# Nanobody replacements against a DUF1858 domain-containing protein

Target, a DUF1858 domain-containing protein from the Terrabacteria group: MIEIDADATIYQIVKDYPVIKEIMVELGFKDILKPGLLQSVGRIMSINKGCSMKNIPIIEAQNVFKANGFYLRIQD

Starting nanobody, numbered sequentially along the chain: QVQLVESGGGLVQAGGSLRLSCAASGRTDSIVAGGWFRQAPGKERESVAAIRIDDGLTHYADSVKGRFTISRDNSKNTVYLQMNSLKPEDTAVYYCAALALDYGGRVIFKAYWGQGTQVTVSS

A model of the two together, with the target as the first chain:
């Protein structure tokens, strides 16, 4: 299972794991992964920050990733 | 769903200023970031500026740093681009973008785009 840091920027995640980019597109990350958005918004956004901004429990995001072979690591 | 409408484009002489507005409607509570992009004839669309909606953290393209300022007014669901010291190279169609987070629909990040507004800078 591939680990992804919930506090890493989306830009950093894609830089570290280019081989899974296609899988992430299918999971609904399609638009932020496009070059223009990745280079701008992707540098200022993370999964954890996005969830906190919308009051989504981070565990729900973790379950979505886990169902697709990714572990979203949440640091405390 | 989110709808975006740009305004404020036009013709201006080099050295001048314009202020673009991007008004959002619909599920605006889902928006987490806003941004401006531009596309000149014969060129690919490029990012200009981005802003994180809750705290105002920004990012700028190198070509516009110091000249352009992105801002937001959350009470109006509106993002602005103040463009100062305009150059002919800034001539393009400017597009507003919003990034929304929709976890319940299994779409974590989705981008919405405006129709574009023309900015023409004459020498």
């Amino acid at each position: 299972m591939i680990e992804i840091d919930a506090d890493a920027t989306i830009y950093q995640i894609v830089k570290d794991y280019p081989v899974i980019k296609e899988i992430m597109v299918e999971l609904g990350f399609k638009d932020i992964l496009k070059p223009g958005l990745l280079q701008s918004v992707g540098r200022i956004m993370s999964i954890n920050k996005g969830c906190s901004m919308k009051n989504i429990p981070i565990i729900e995001a973790q379950n979505v990733f886990k169902a697709n072979g990714f572990y979203l690591r949440i640091q405390d | 769903q989110v709808q975006l409408v740009e305004s404020g484009g036009g013709l201006v002489q080099a050295g001048g200023s314009l202020r673009l507005s991007c008004a959002a409607s619909g599920r605006t509570d889902s928006i987490v970031a806003g941004g401006w992009f531009r596309q000149a004839p014969g060129k690919e669309r490029e990012s200009v500026a981005a802003i994180r909606i809750d705290d105002g953290l920004t990012h700028y393209a190198d070509s516009v740093k110091g000249r352009f300022t992105i801002s937001r007014d959350n009470s109006k669901n509106t993002v602005y681009l103040q463009m100062n010291s305009l150059k002919p190279e800034d001539t393009a169609v400017y597009y507003c973008a919003a990034l929304a987070l929709d976890y319940g629909g299994r779409v974590i990040f989705k981008a919405y785009w405006g129709q574009g507004t023309q900015v023409t800078v004459s020498s």

All structures and outcomes described here were computed rather than measured, and may not reflect real binding.

## Around target Val41, Lys49 and Lys54

Round 1 changed binder Ala33 to Val in CDR1, and the predicted interface was better than that of the starting design. Alanine had touched only target Val41, whereas valine also reached Ile44. Fuller coverage of this hydrophobic patch may explain the gain, although CDR2 and CDR3 contacts shifted too. The variant became the parent sequence, the best design so far and the basis for further replacements.

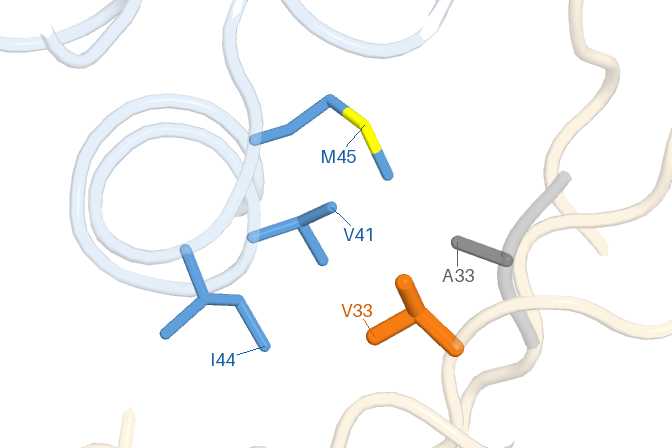
Ala33 to Val, with the old side chain in gray, the new one in orange, and target Val41, Ile44 and Met45 in blue. Throughout, dashed lines are the polar contacts of just the one model drawn; a bond that most other predictions lack is treated as absent in the text.

Round 2 combined Asp54 to Tyr and Leu57 to Pro in CDR2 with Ala111 to Leu in CDR3, and predicted binding was far looser than for the parent sequence. Binder Asp54 had formed a salt bridge with target Lys49, Leu57 had rested on Ile44, and Ala111 had made a backbone hydrogen bond with Asp31. The variant could not be placed reliably on the target, and no single replacement could be blamed. All were discarded.

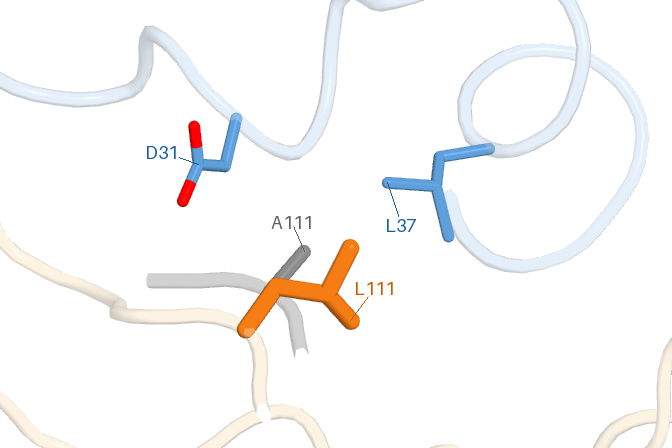
Ala111 to Leu, with target Asp31 and Leu37.

When Leu101 to Ala was introduced into CDR3 in round 3, predicted affinity held. Leucine had lain against target Met53 and Lys54, while alanine touched only Lys54. Hydrogen bonds from binder Asp102 and Val107 to Lys54 also disappeared, but new packing elsewhere may have compensated. Leu101 was retained, though its bulk seemed dispensable.

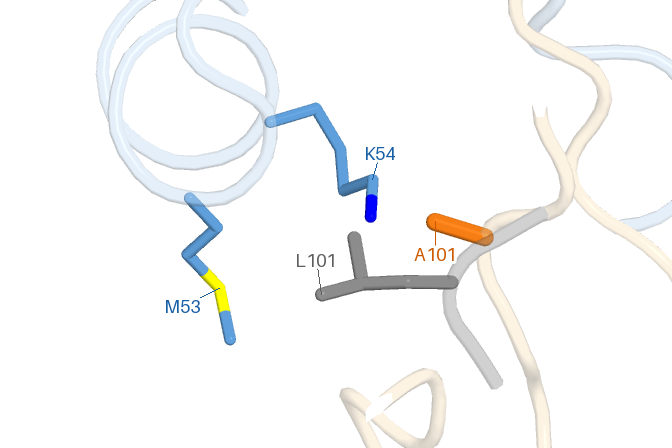
Leu101 to Ala, with target Met53 and Lys54.

In round 4, the CDR2 variant carrying Asp54 to Tyr alone sank below the parent sequence in predicted affinity. Tyrosine packed against target Lys49 and Met53 but could not form the salt bridge, suggesting that charge pairing was worth more here than added surface. Asp54 stayed. The drop was smaller than in round 2, so the other replacements there had probably contributed.

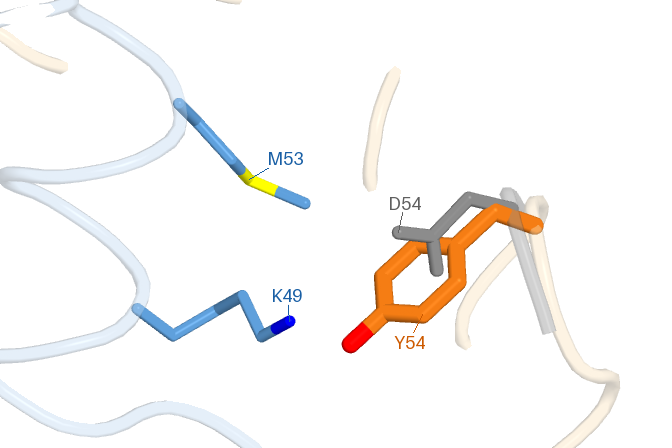
Asp54 to Tyr, with target Lys49 and Met53.

## Target Phe29 and the face beneath CDR2

For Phe109 to His, made in CDR3 in round 5, the predicted interface was about as good as that of the parent sequence. Phenylalanine had contacted target Phe29, Met45, Gly50 and Met53. Histidine kept Phe29 and gained Ile32 but gave up the rest, so a smaller, more polar ring apparently sufficed. Phe109 was kept.

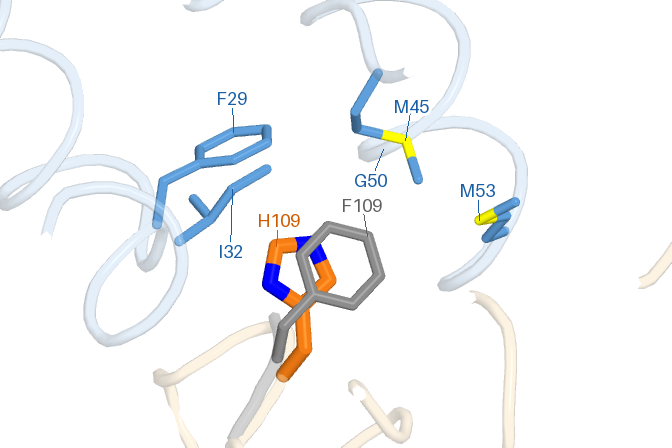
Phe109 to His, with target Phe29, Ile32, Met45, Gly50 and Met53.

Round 6 tested Arg52 to Pro in CDR2, and modelled binding was far looser. Arginine had hydrogen-bonded to the backbone of target Ile44 and packed against Lys49, despite their like charges. With proline, no dependable binding arrangement emerged. Proline cannot donate a hydrogen bond and also restricts the backbone, so either lost contacts or a distorted loop could have been responsible. Arg52 remained.

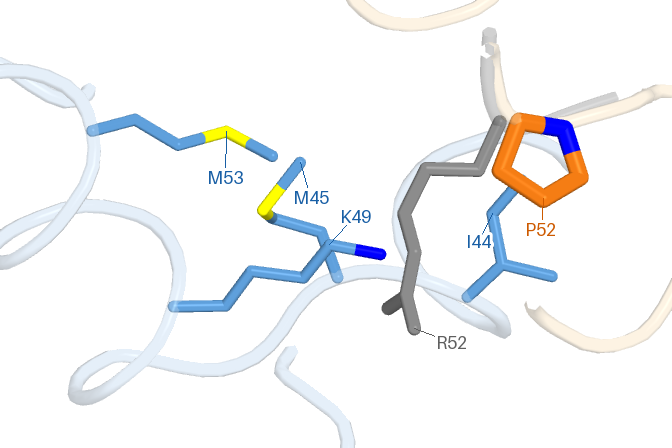
Arg52 to Pro, with target Ile44, Met45, Lys49 and Met53.

With Ala50 to Ser placed in CDR2 in round 7, predicted affinity fell. Serine preserved alanine's packing against target Ser40 and added a hydrogen bond to its backbone. The contacts did not readily explain the decline, although stripping water from a hydroxyl can cost more than a new bond returns. The replacement was dropped.

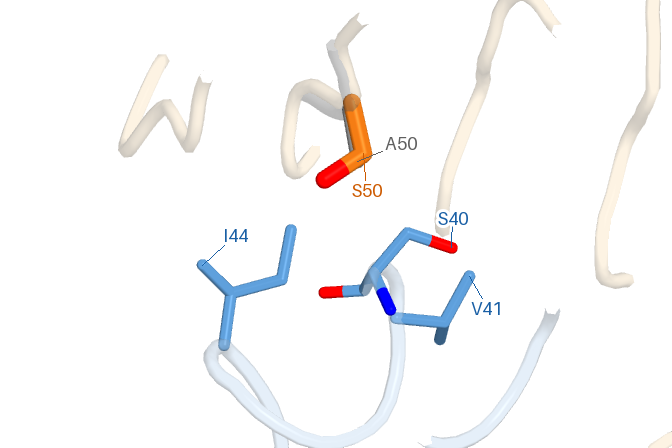
Ala50 to Ser, with target Ser40, Val41 and Ile44.

The Asp54 to Glu variant of round 8 stayed level with the parent sequence in predicted affinity. The longer CDR2 side chain maintained the salt bridge with target Lys49. Taken with the tyrosine result, this suggested that negative charge mattered more than exact reach. Asp54 was left in place.

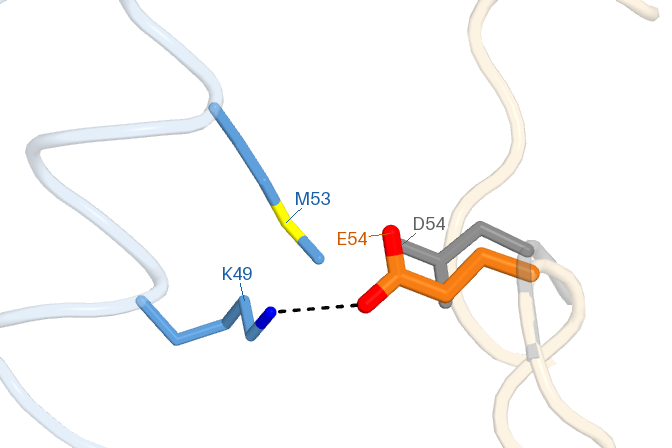
Asp54 to Glu, with target Lys49 and Met53.

## The CDR3 contact surface and its neighbours

Round 9 combined Val32 to Ala in CDR1 with Val107 to Ile and Ile108 to Glu in CDR3, and the predicted interface was far better than that of the parent sequence. Binder Ala32 still touched target Met53. Ile107 kept the backbone hydrogen bond with Lys54 and packed against that residue instead of Gly28. Glu108 retained packing on Gly28 but lost isoleucine's contacts with Phe29, Lys54 and Ile56.

The backbone hydrogen bond with target Gly28 passed from binder position 108 to Phe109, and binder Arg106 gained a bond to the backbone of target Val25. CDR3 thus seemed to have settled into a more favorable position, though no replacement could be credited individually. All three entered the new parent sequence.

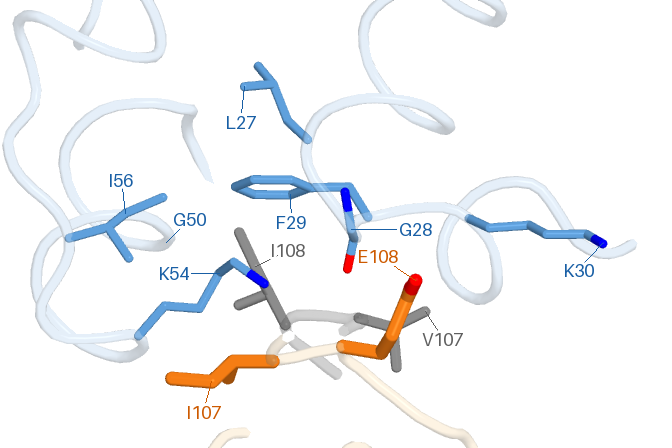
Ile108 to Glu and Val107 to Ile, with target Leu27, Gly28, Phe29, Lys30, Gly50, Lys54 and Ile56.

Round 10 made Leu99 to Val, Leu101 to Phe and Phe109 to Val, all in CDR3, and binding was predicted to be far looser. Binder position 99 exchanged target Ile32 for Val41, and Phe101 added Gly50 to the existing Lys54 contact. Val109 held on to Gly28 and Phe29 but lost Gly50, Met53 and Lys54. Histidine had earlier shed similar contacts without penalty, albeit in a different parent sequence, so that loss was not a sufficient explanation. None was carried forward.

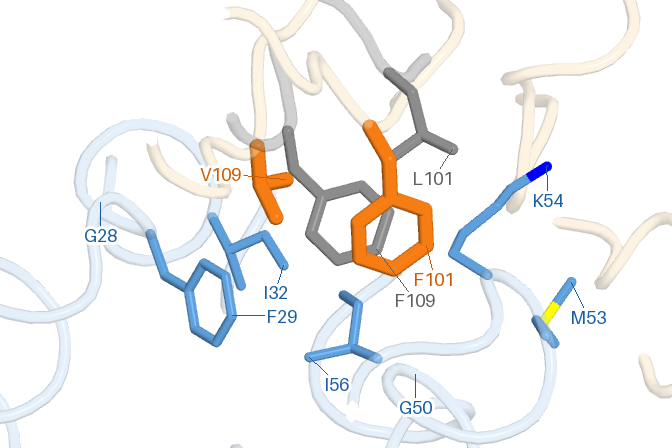
Phe109 to Val and Leu101 to Phe, with target Gly28, Phe29, Ile32, Gly50, Met53, Lys54 and Ile56.

When round 11 introduced Ala50 to Leu in CDR2 with Leu99 to Ile and Lys110 to Asn in CDR3, predicted affinity fell sharply. Binder Leu50 extended beyond target Ser40 to Val41 and Ile44, while Ile99 left Ile32 for Leu37 and Val41. Position 110 only grazed Asp31 with either side chain. Crowding around Val41 was plausible, and rounds 10 and 11 both lost the Ile32 contact, but neither cause was isolated. The set was rejected.

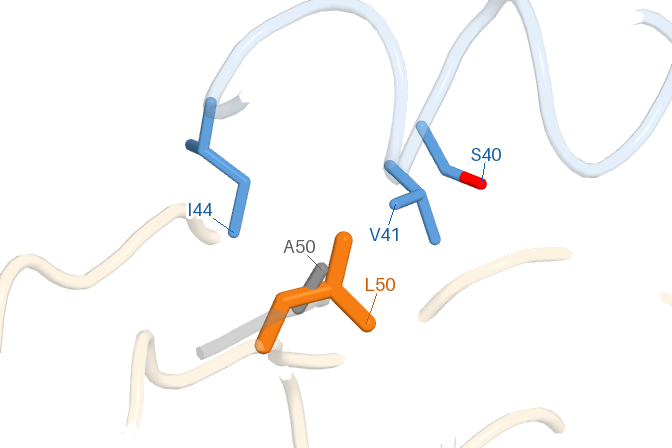
Ala50 to Leu, with target Ser40, Val41 and Ile44.

In round 12, the predicted affinity of the Arg106 to Lys variant matched that of the parent sequence. Both CDR3 side chains hydrogen-bonded to the backbone of target Val25 and Glu26, although lysine lost the packing against Glu26. A long, positively charged donor of either kind seemed to suit these helix carbonyls. Arg106 was retained.

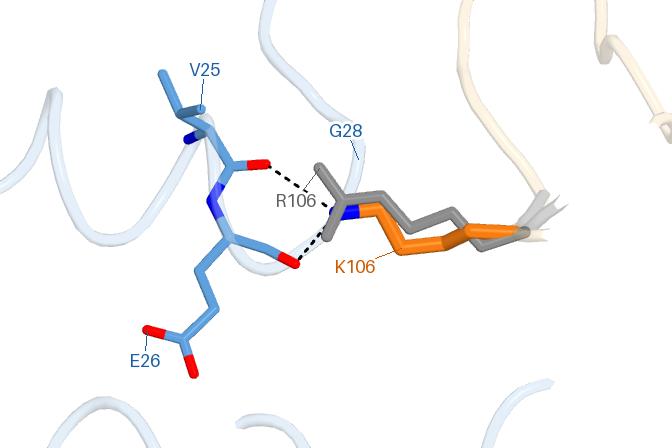
Arg106 to Lys, with target Val25, Glu26 and Gly28.

## Around target Met53, Lys54 and Ser40

For Ala32 to Leu, made in CDR1 in round 13, the predicted interface was far worse than that of the parent sequence. Leucine touched target Met53 just as alanine had, but binder Phe109 lost its contact with that methionine. Since valine had also been accommodated here, leucine's extra length may have disturbed the neighbouring packing. Ala32 stayed.

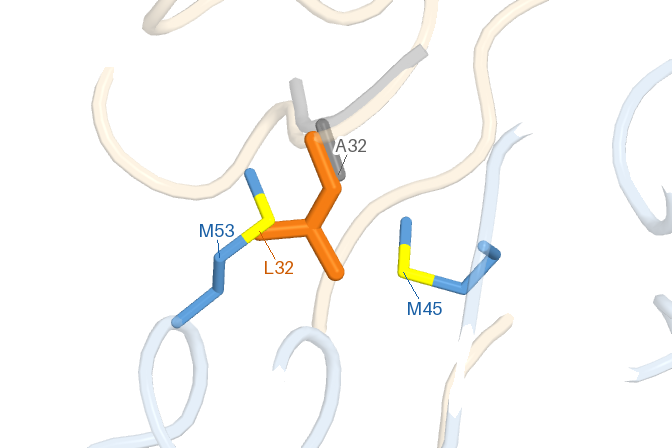
Ala32 to Leu, with target Met45 and Met53.

Round 14 examined Ile107 to Leu in CDR3, and modelled binding was looser. The backbone hydrogen bond with target Lys54 survived, but packing against that lysine did not. Isoleucine's branch near the backbone may have fitted the lysine's aliphatic stem better or steadied the loop. Ile107 was kept.

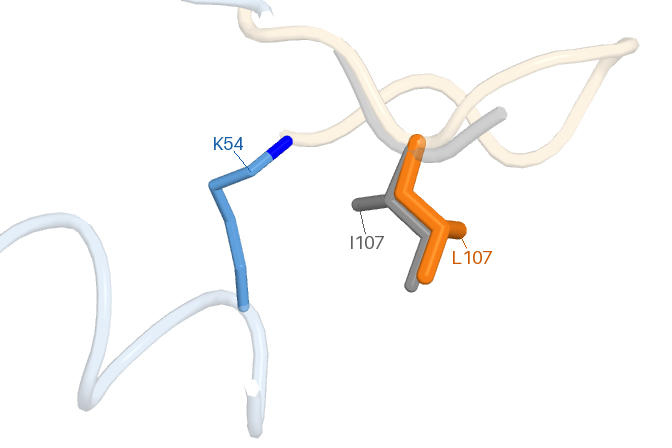
Ile107 to Leu, with target Lys54.

Once Ala50 to His was put into CDR2 in round 15, predicted affinity declined. Histidine, like alanine, packed only against target Ser40, while binder Arg106 lost its bond to Val25 and Ala111 its packing on Asp31. The ring may have nudged the binder out of position. Together with the serine and leucine variants, this suggested a site suited to a small, nonpolar residue, and Ala50 remained.

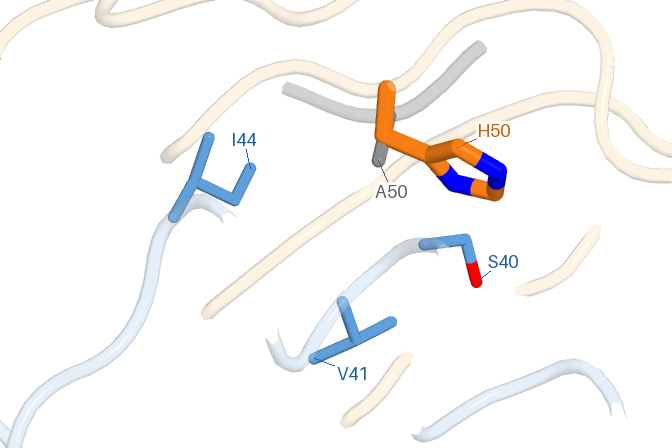
Ala50 to His, with target Ser40, Val41 and Ile44.

The Val33 to Phe variant of round 16 remained level with the parent sequence in predicted affinity. In this background, the CDR1 valine touched only target Val41, whereas phenylalanine also reached Ile44, Met45 and Met53. Binder Arg106 lost its bond to Val25 and framework Trp113 its contact with Leu37, perhaps offsetting the extra packing. Val33 was retained.

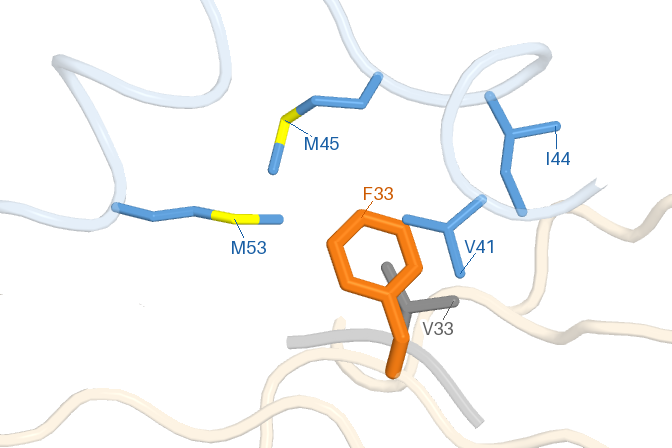
Val33 to Phe, with target Val41, Ile44, Met45 and Met53.

Round 17 combined Ala32 to Val in CDR1 with Asp55 to Glu and Leu57 to Ile in CDR2, and the predicted interface was about equal to that of the parent sequence. Binder Val32 and Ile57 preserved the contacts with target Met53 and Ile44, respectively. Glu55 formed a salt bridge with Lys49, which aspartate had scarcely reached. This brought no net gain, possibly because binder Asp54 already paired with that lysine. The replacements were not adopted.

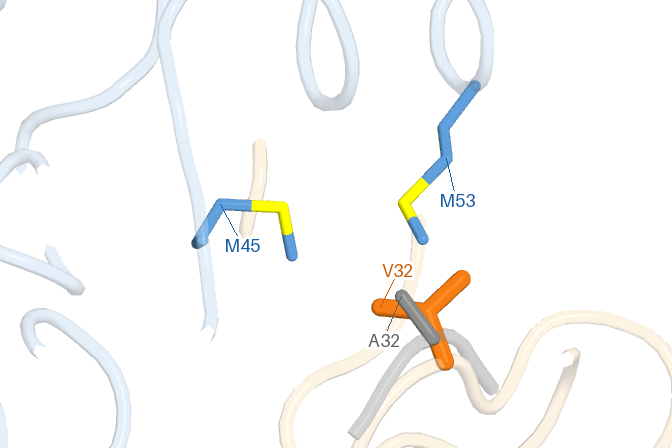
Ala32 to Val, with target Met45 and Met53.

## The interface as a whole

The best design came from round 9 and carried Val32 to Ala, Ala33 to Val, Val107 to Ile and Ile108 to Glu. Its interface was modelled with confidence and predicted to be far better than the starting one.

Final sequence: QVQLVESGGGLVQAGGSLRLSCAASGRTDSIAVGGWFRQAPGKERESVAAIRIDDGLTHYADSVKGRFTISRDNSKNTVYLQMNSLKPEDTAVYYCAALALDYGGRIEFKAYWGQGTQVTVSS

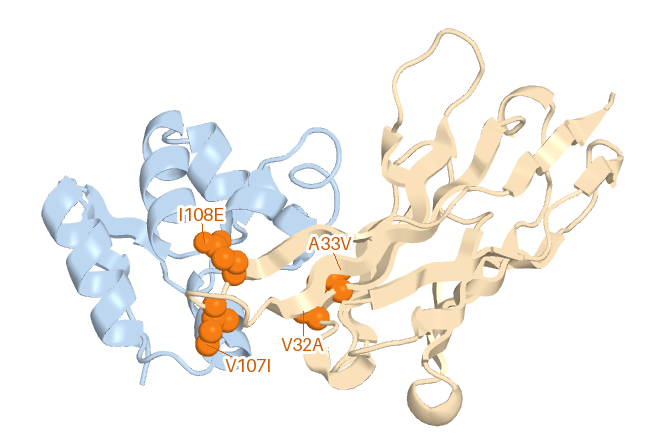
The whole final complex, with the target in pale blue, the binder in pale orange, and side chains that differ from the start as orange spheres.

In CDR1, the predictions favored alanine or valine at binder position 32, against target Met53, and a hydrophobic residue larger than alanine at 33, against Val41. In CDR2, they favored Ala50 against target Ser40, Arg52 bonded to the Ile44 backbone, and an acidic residue at 54 paired with Lys49. Binder Leu57 lay against target Ile44, and framework Phe37 and Trp113 covered Leu37.

In CDR3, the preferred arrangement had arginine or lysine at binder position 106 bonded to the backbone of target Val25 and Glu26, Ile107 against Lys54, and a ring at 109 against Phe29. Backbone hydrogen bonds to target Gly28, Asp31 and Lys54 accompanied this arrangement, with binder Leu99 resting on Ile32.

The predictions argued against leucine at binder positions 32 and 107, serine or histidine at 50, proline at 52 and tyrosine at 54. Shortening or reshaping Leu99 was also suspect, though it was tested only in combinations. Overall, they favored a close fit and preserved polar pairings over added bulk.